Designing a minibinder against SitA

The target is SitA, the periplasmic binding protein of an iron/manganese transport system in Enterobacterales.

Target sequence: MPILIKPRLPKPLPPLRKQIAELPENQRWMVTSEGAFSYLARDLGLKELYLWPINADQQGTPQQVRKVVDMVKKNHIPAVFSESTISDKPARQVARETGAHYGGVLYVDSLSTENGPVPTYIDLLKVTTSTLVQGIKAGKREK

Starting binder: SSRMRERFEEILRSAPNSEEAAEAVLRAAEAEGMTLDEFLDAMEEILENGGEAAVNRLVLGLMRKARANDEAYWDLAVEMADRLGRRR

Folding the sequences together gives this model.
Amino acid sequence: MPILIKPRLPKPLPPLRKQIAELPENQRWMVTSEGAFSYLARDLGLKELYLWPINADQQGTPQQVRKVVDMVKKNHIPAVFSESTISDKPARQVARETGAHYGGVLYVDSLSTENGPVPTYIDLLKVTTSTLVQGIKAGKREK
Amino acid sequence: SSRMRERFEEILRSAPNSEEAAEAVLRAAEAEGMTLDEFLDAMEEILENGGEAAVNRLVLGLMRKARANDEAYWDLAVEMADRLGRRR
């Protein structure tokens, strides 16, 4: 599509990126189950870690979990998260095995119901950023 | 034009889901030969006329299409979300 062909200068998510930048750099991790958030992580200034890539044939295998558990321990990552569209069990397992805080549910690629926490896309980005920041801060305090 | 604004708003409101809404409005803009700037101006006009729900639907459709595999959909979605946020 012609509208999508020309690259535009990336526009940061100014107030949202600023919230992330207030965290110590070594704590700026976005740990999820599925690797569906690469552009969000990039634009918010978060290092990305996930159990399986988007469209993976296998999801939540012991090897996928072990790899992420090792990385969470190695990098002293304070929190891990799950997504609204898939099971929270793999993320909770990583949290349990590493001592990292389970920071809750990210709604980046879906809406909650009208009465849920994310009724519009503007709210989606704000809530997701707040969830990430609060989860990371809570993981720091628990250590 | 106001005709294009009204057409785009109708597509965004009436499509069966947000992904189809995004696809249909982009296809309509392409058929008109619109530049990116002209398209963004049309979306801004929708916002000026109280069409925030329609633009939010476009953003959701673009985000779902982007899902880590198409930076252009992501970039457009972020641009639209930023413009929505500035009007609130």

Every structure and outcome here is a computed prediction, and nothing about binding has been measured.

Mutant 1. Problem: Binder L26, in helix 2, packs against target I3, while loop residue N69 only grazes target Y39. How does L26Q with N69W compare with the reference, the best design so far? Solution: It is inferior by the score, and the model cannot place it confidently on the target. Polar glutamine may be a poor partner for I3, or tryptophan may crowd the loop, but the two effects cannot be separated.

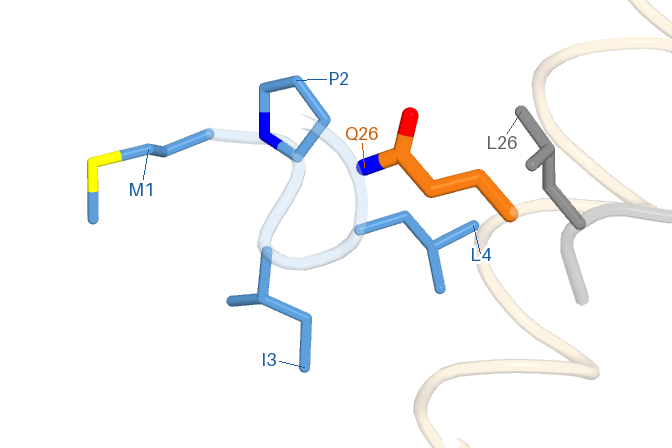
L26Q near target residues M1 to L4, with the old side chain gray, the new one orange and the target blue. Here and below, any dashes link polar atoms that lie close in one sampled model; the text follows the consensus of the predictions, so the two can differ.

Mutant 2. Problem: Binder E71, in helix 5, forms a salt bridge with target R42, packs against target Y39 and hydrogen-bonds to it through its own backbone. What does E71L do? Solution: The score rates this mutant inferior, and no reliable pose emerges. Leucine cannot pair with a positive charge, so losing the salt bridge is a likely cause.

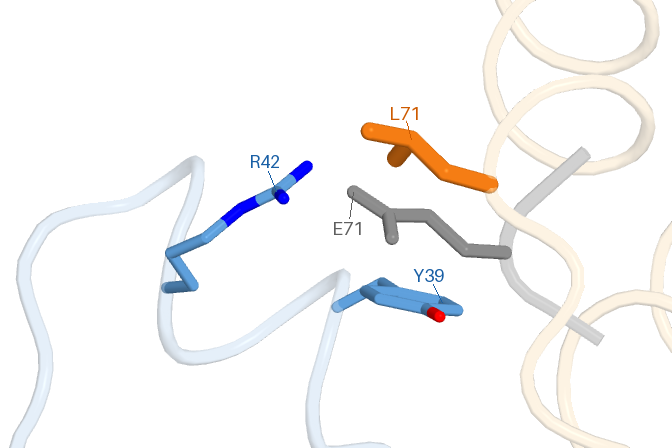
E71L with target Y39 and R42.

Mutant 3. Problem: Binder R27, in helix 2, has no lasting contact with the target. Does reversing its charge with R27E matter? Solution: The score is essentially unchanged. E27 also stays off the target, which probably explains the tolerance. Binder R67 and R88 pick up contacts with target D109 and T120, respectively, to no evident benefit.

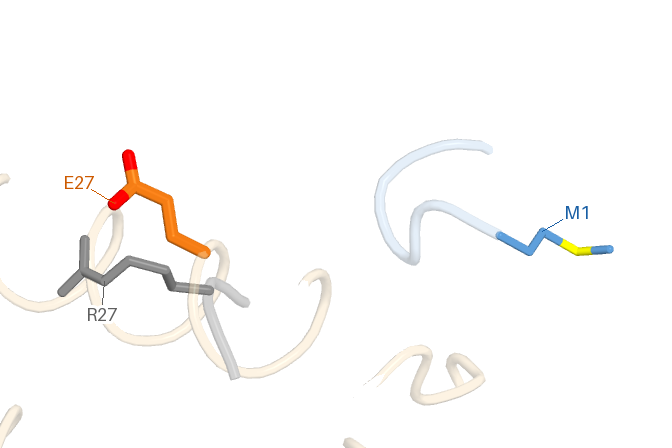
R27E with target M1.

Mutant 4. Problem: Binder N56, in helix 4, touches target T120 and hydrogen-bonds to the backbone of target Y121. In the binder's following loop, A68 rests on target A36, and in helix 5 the backbone of D75 bonds to target R8. What comes of N56E, A68N and D75M together? Solution: The mutant scores level with the reference. E56 touches target P119, N68 finds no stable partner, and M75 lies against target P7, R8 and P10. Gains and losses may cancel.

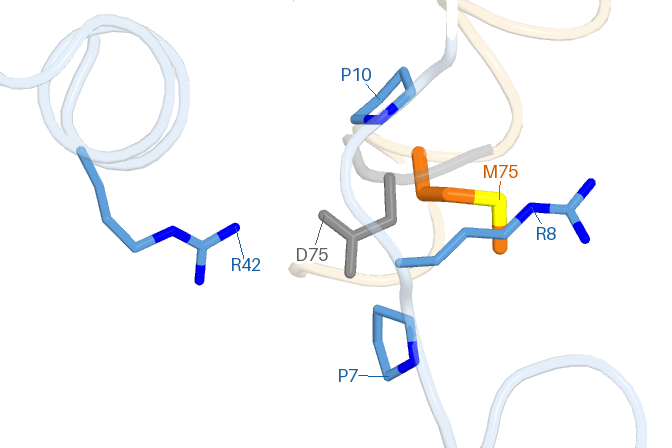
D75M with target P7, R8, P10 and R42.

Mutant 5. Problem: Binder A68 sits against target A36. How does the larger hydrophobic side chain of A68L fare? Solution: By the score, there is little difference. L68 leaves A36 and merely brushes target N55, while binder R88 comes to touch target T120. The added bulk apparently finds no pocket to fill.

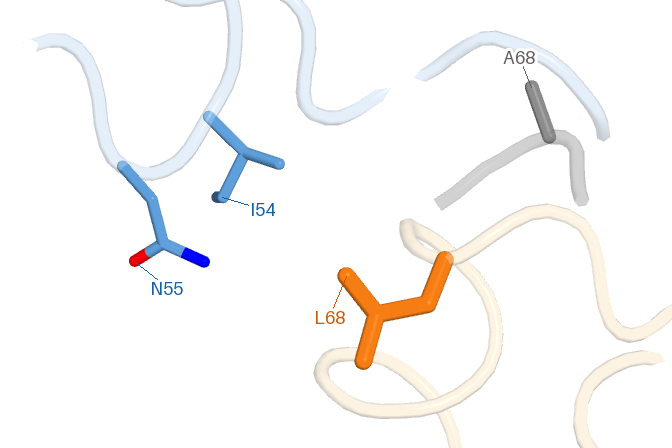
A68L with target I54 and N55, the old binder superimposed on the new pose.

Mutant 6. Problem: Binder L36, in helix 3, makes only glancing contact with target I3. What follows from L36N? Solution: The result is inferior by the score, with no dependable placement on the target. So faint a contact hardly explains this. Leucine may support the binder's own fold, whereas asparagine is polar and less suited to a helix.

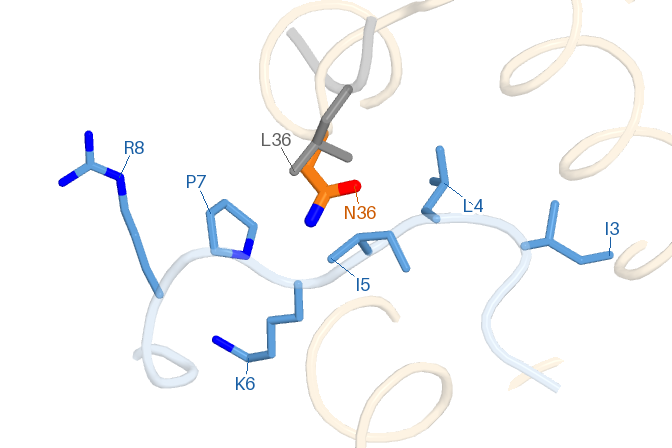
L36N beside target residues I3 to R8.

Mutant 7. Problem: Binder loop residue A68 still packs against target A36. What does A68N do on its own? Solution: It is superior by the score and becomes the reference. N68 retains A36, hydrogen-bonds to the backbone of target G35, F37 and S38, and also packs against and bonds to the S38 side chain. An amide can both donate and accept hydrogen bonds, which likely suits this exposed backbone. These bonds are absent in mutant 4, so they seem to depend on the rest of the binder.

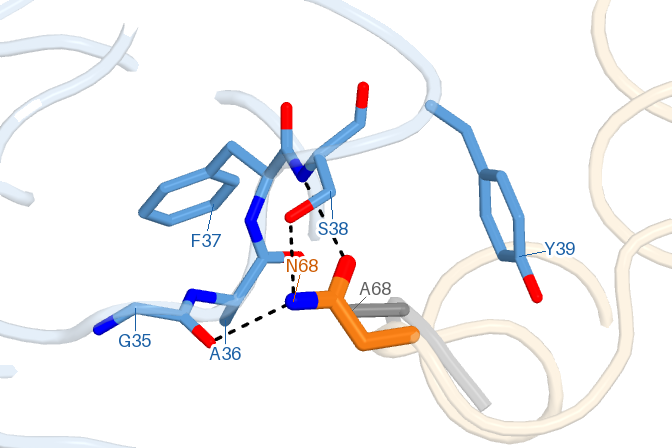
A68N with target G35, A36, F37, S38 and Y39.

Mutant 8. Problem: Binder L26 packs against target I3. Binder D75 now forms a salt bridge with target R42, but also lies near the like charge of target D43. How do L26F and D75F perform together? Solution: The score finds the pair superior, and both are carried forward. The pose shifts, with F26 against target L4 and F75 against target K6, R8 and P10. Binder M34 pairs its backbone with that of target I3, and binder V59 reaches target V118, though some other packing is lost. Broader nonpolar contact and relief of charge repulsion may both help, but neither substitution is tested alone.

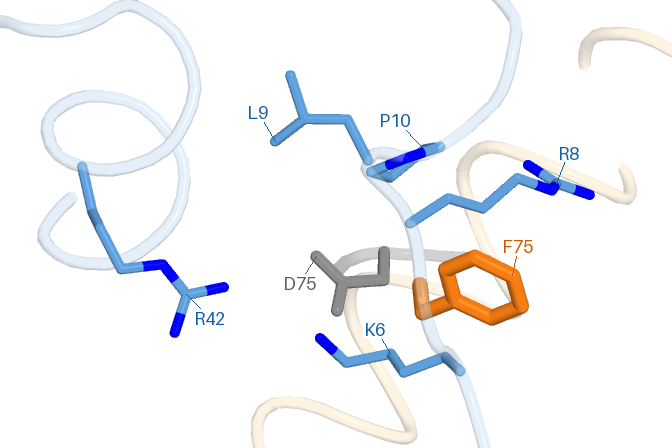
D75F with target K6, R8, L9, P10 and R42.

Mutant 9. Problem: In binder helix 4, E52 has no regular target partner, and N56 now lies against target G116 and P117. What is the effect of E52L with N56F? Solution: This mutant is inferior to the reference by the score. Neither new side chain holds a contact, although binder V78 regains target L13. A bulky ring may fit poorly against this target loop, but E52L could also contribute.

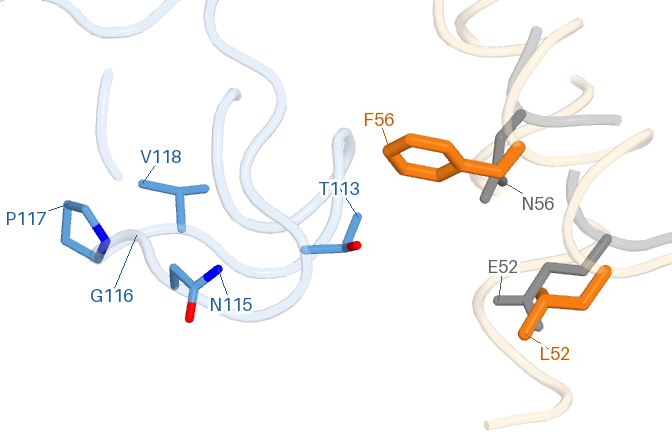
N56F and E52L with target T113, N115, G116, P117 and V118.

Mutant 10. Problem: Along binder helix 4, V59 touches target P117 and V118, M63 touches target L111 and Y121, and K65 has no steady partner. Where do V59M, M63L and K65R lead? Solution: The score stays about where it was. In a shifted pose, M59 meets target Y121, L63 meets target D109 and Y121, and R65 remains unengaged. Other contacts come and go, suggesting that one packing arrangement is traded for a comparable one.

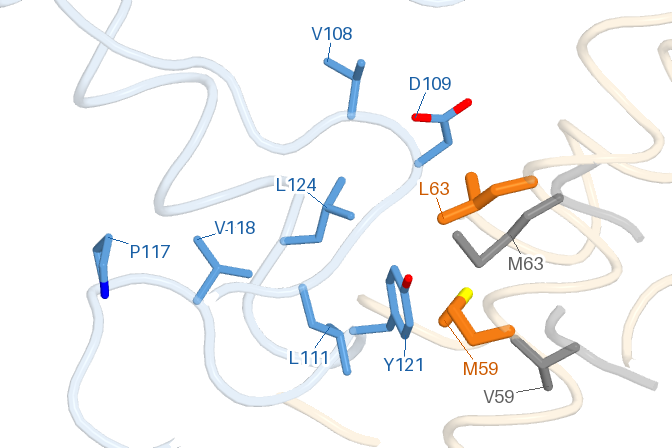
M63L and V59M with target V108, D109, L111, P117, V118, Y121 and L124.

Mutant 11. Problem: Binder V55, in helix 4, skims target V118, while V59 packs against target P117 and V118. What happens when V55I and V59M enlarge both? Solution: The score calls it roughly a tie. I55 still only skims V118, and M59 keeps both partners while adding target Y121. Binder V78 and E79 gain contacts, but binder L76 loses target I3. The extra reach appears insufficient by itself.

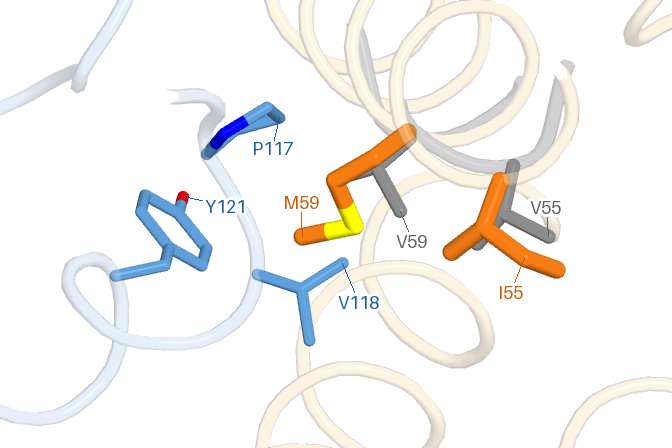
V59M and V55I with target P117, V118 and Y121.

Mutant 12. Problem: Binder L76, in helix 5, packs against target I3. What does L76Y change? Solution: The score hardly moves. Y76 keeps the packing and adds a hydrogen bond to the I3 backbone, and binder N56 and R64 gain bonds to the target backbone as well. New hydrogen bonds need not help, perhaps because they replace bonds to water.

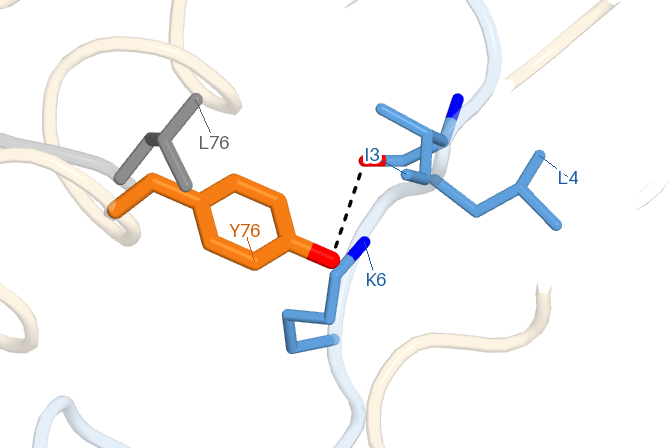
L76Y with target I3, L4 and K6.

Mutant 13. Problem: Binder A66, at the end of helix 4, lightly touches target Y39. How is the negative charge of A66D received? Solution: Mutant and reference score much alike. D66 just brushes target I54 and N55. Target R8 swaps its salt bridge from binder E79 to D37, and target I3 loses its contacts with binder M34 and L76. Position 66 seems peripheral, and the other changes may offset one another.

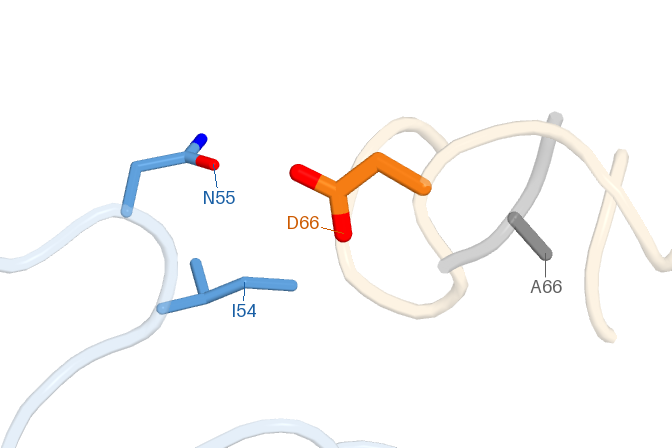
A66D with target I54 and N55, the old binder overlaid on the new pose.

Mutant 14. Problem: Binder L47, in helix 3, makes no consistent target contact. Binder V55 grazes target V118, and V59 rests on target P117 and V118. What do L47F, V55I and V59M do together? Solution: The mutant is far superior by the score, and all three enter the reference. F47 reaches V118, I55 still grazes it, and M59 adds target Y121. Binder N56 gains a hydrogen bond to the V118 backbone, and binder V78 touches target L13. Mutant 11 differs only in lacking L47F, so that substitution makes the difference, probably by completing a hydrophobic cluster around V118. Whether it needs the other two is untested.

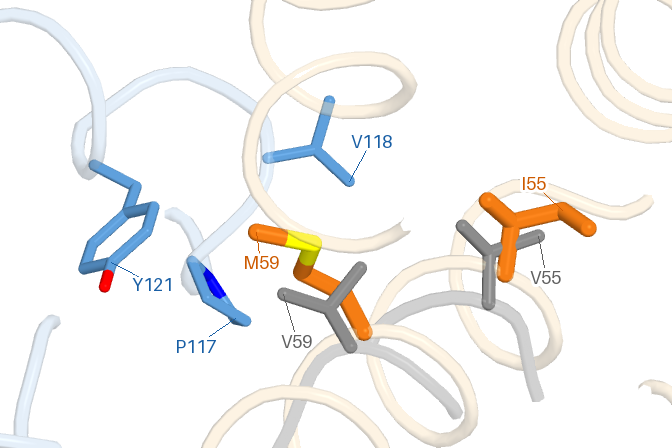
V59M and V55I beside target P117, V118 and Y121.

Mutant 15. Problem: Binder E79, in helix 5, packs against target P10 and hydrogen-bonds to the backbone of target K11. How does E79L compare? Solution: By the score it is far inferior. L79 holds no contact, and binder N56, M59 and M63 lose target G116, P117 and L111, respectively. Leucine's side chain cannot accept a hydrogen bond, and losing this anchor plausibly loosens helix 4's grip as well.

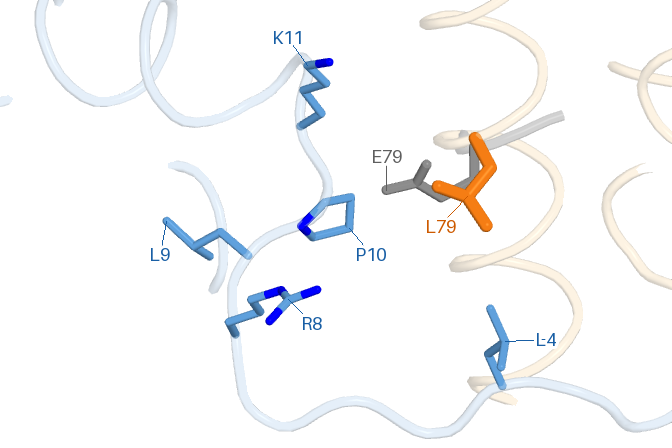
E79L with target L4, R8, L9, P10 and K11.

Mutant 16. Problem: Binder F39, in helix 3, packs against target L4, and A72, in helix 5, has slight contact with target I5. What results from F39L with A72M? Solution: The pair proves inferior by the score. L39 moves to target I3, which binder F26 also touches, while M72 takes up L4. Binder N56 loses its bond to the target V118 backbone. Repacking around L4 may unsettle the distant loop contact, though neither substitution can be singled out.

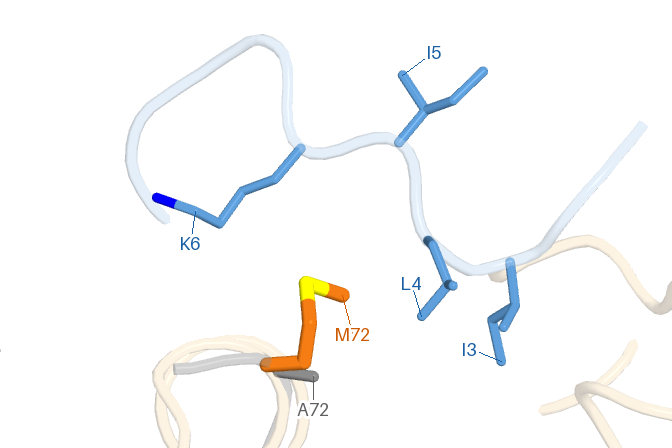
A72M with target I3, L4, I5 and K6.

Mutant 17. Problem: Binder loop residue G33 grazes target I3. Binder N56 packs along target G116 to V118 and bonds to the V118 backbone, while binder E79 touches target P10 and bonds to the target K11 backbone. What do G33L, N56A and E79R yield? Solution: The score judges the mutant far inferior. L33 only brushes target M1, A56 loses hold of the target, and R79 keeps P10 without the hydrogen bond. A new salt bridge from binder E71 to target K6 does not compensate. Losing both backbone bonds is a plausible cause, in line with mutant 15 at position 79, but the blame cannot be divided.

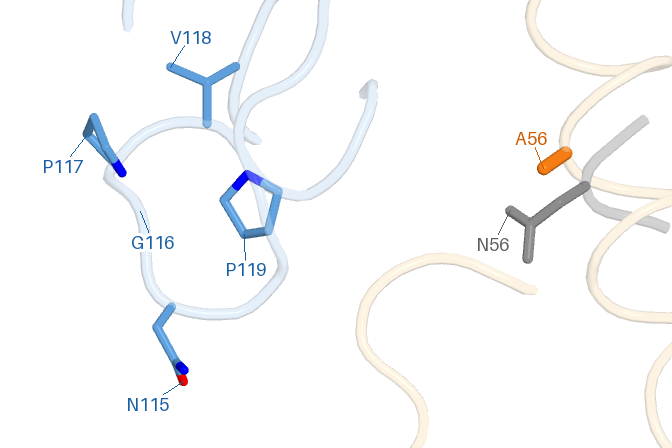
N56A with target N115, G116, P117, V118 and P119.

The best design overall is mutant 14, which carries L26F, L47F, V55I, V59M, A68N and D75F. It is far superior to the starting binder by the score, and its interface is predicted with confidence.

Final binder: SSRMRERFEEILRSAPNSEEAAEAVFRAAEAEGMTLDEFLDAMEEIFENGGEAAINRLMLGLMRKARNNDEAYWFLAVEMADRLGRRR

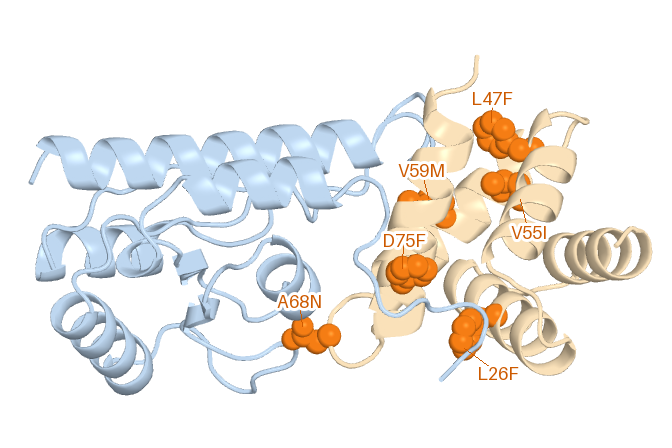
The final complex, with the target pale blue, the binder pale orange and the side chains that differ from the start shown as orange spheres.

The predictions favor large nonpolar side chains on two parts of SitA. Binder F47, M59, L60 and M63 cover the patch formed by target L111, P117, V118 and Y121, with phenylalanine at 47 giving the clearest gain. Along the target's N-terminal stretch, binder F26, F39 and L76 gather around L4, F75 lies on R8 and P10, and W74 and V78 meet L13.

They also favor well-placed polar groups: asparagine at binder 68 for target G35 and S38, glutamate at 71 for target R42, and glutamate at 79 for the target K11 backbone. Binder N56, bonded to the target V118 backbone, appears worth keeping, though it is only changed alongside other residues. Binder R67 pairs with target E34 and D109 but is never varied.

The modelled results argue against leucine at binder 71 or 79 and asparagine at 36. Less certainly, they discourage glutamine at 26, phenylalanine or alanine at 56, and pairing F39L with A72M. The substitutions tried at 27, 66 and 76 leave predicted binding about the same, even where they add contacts.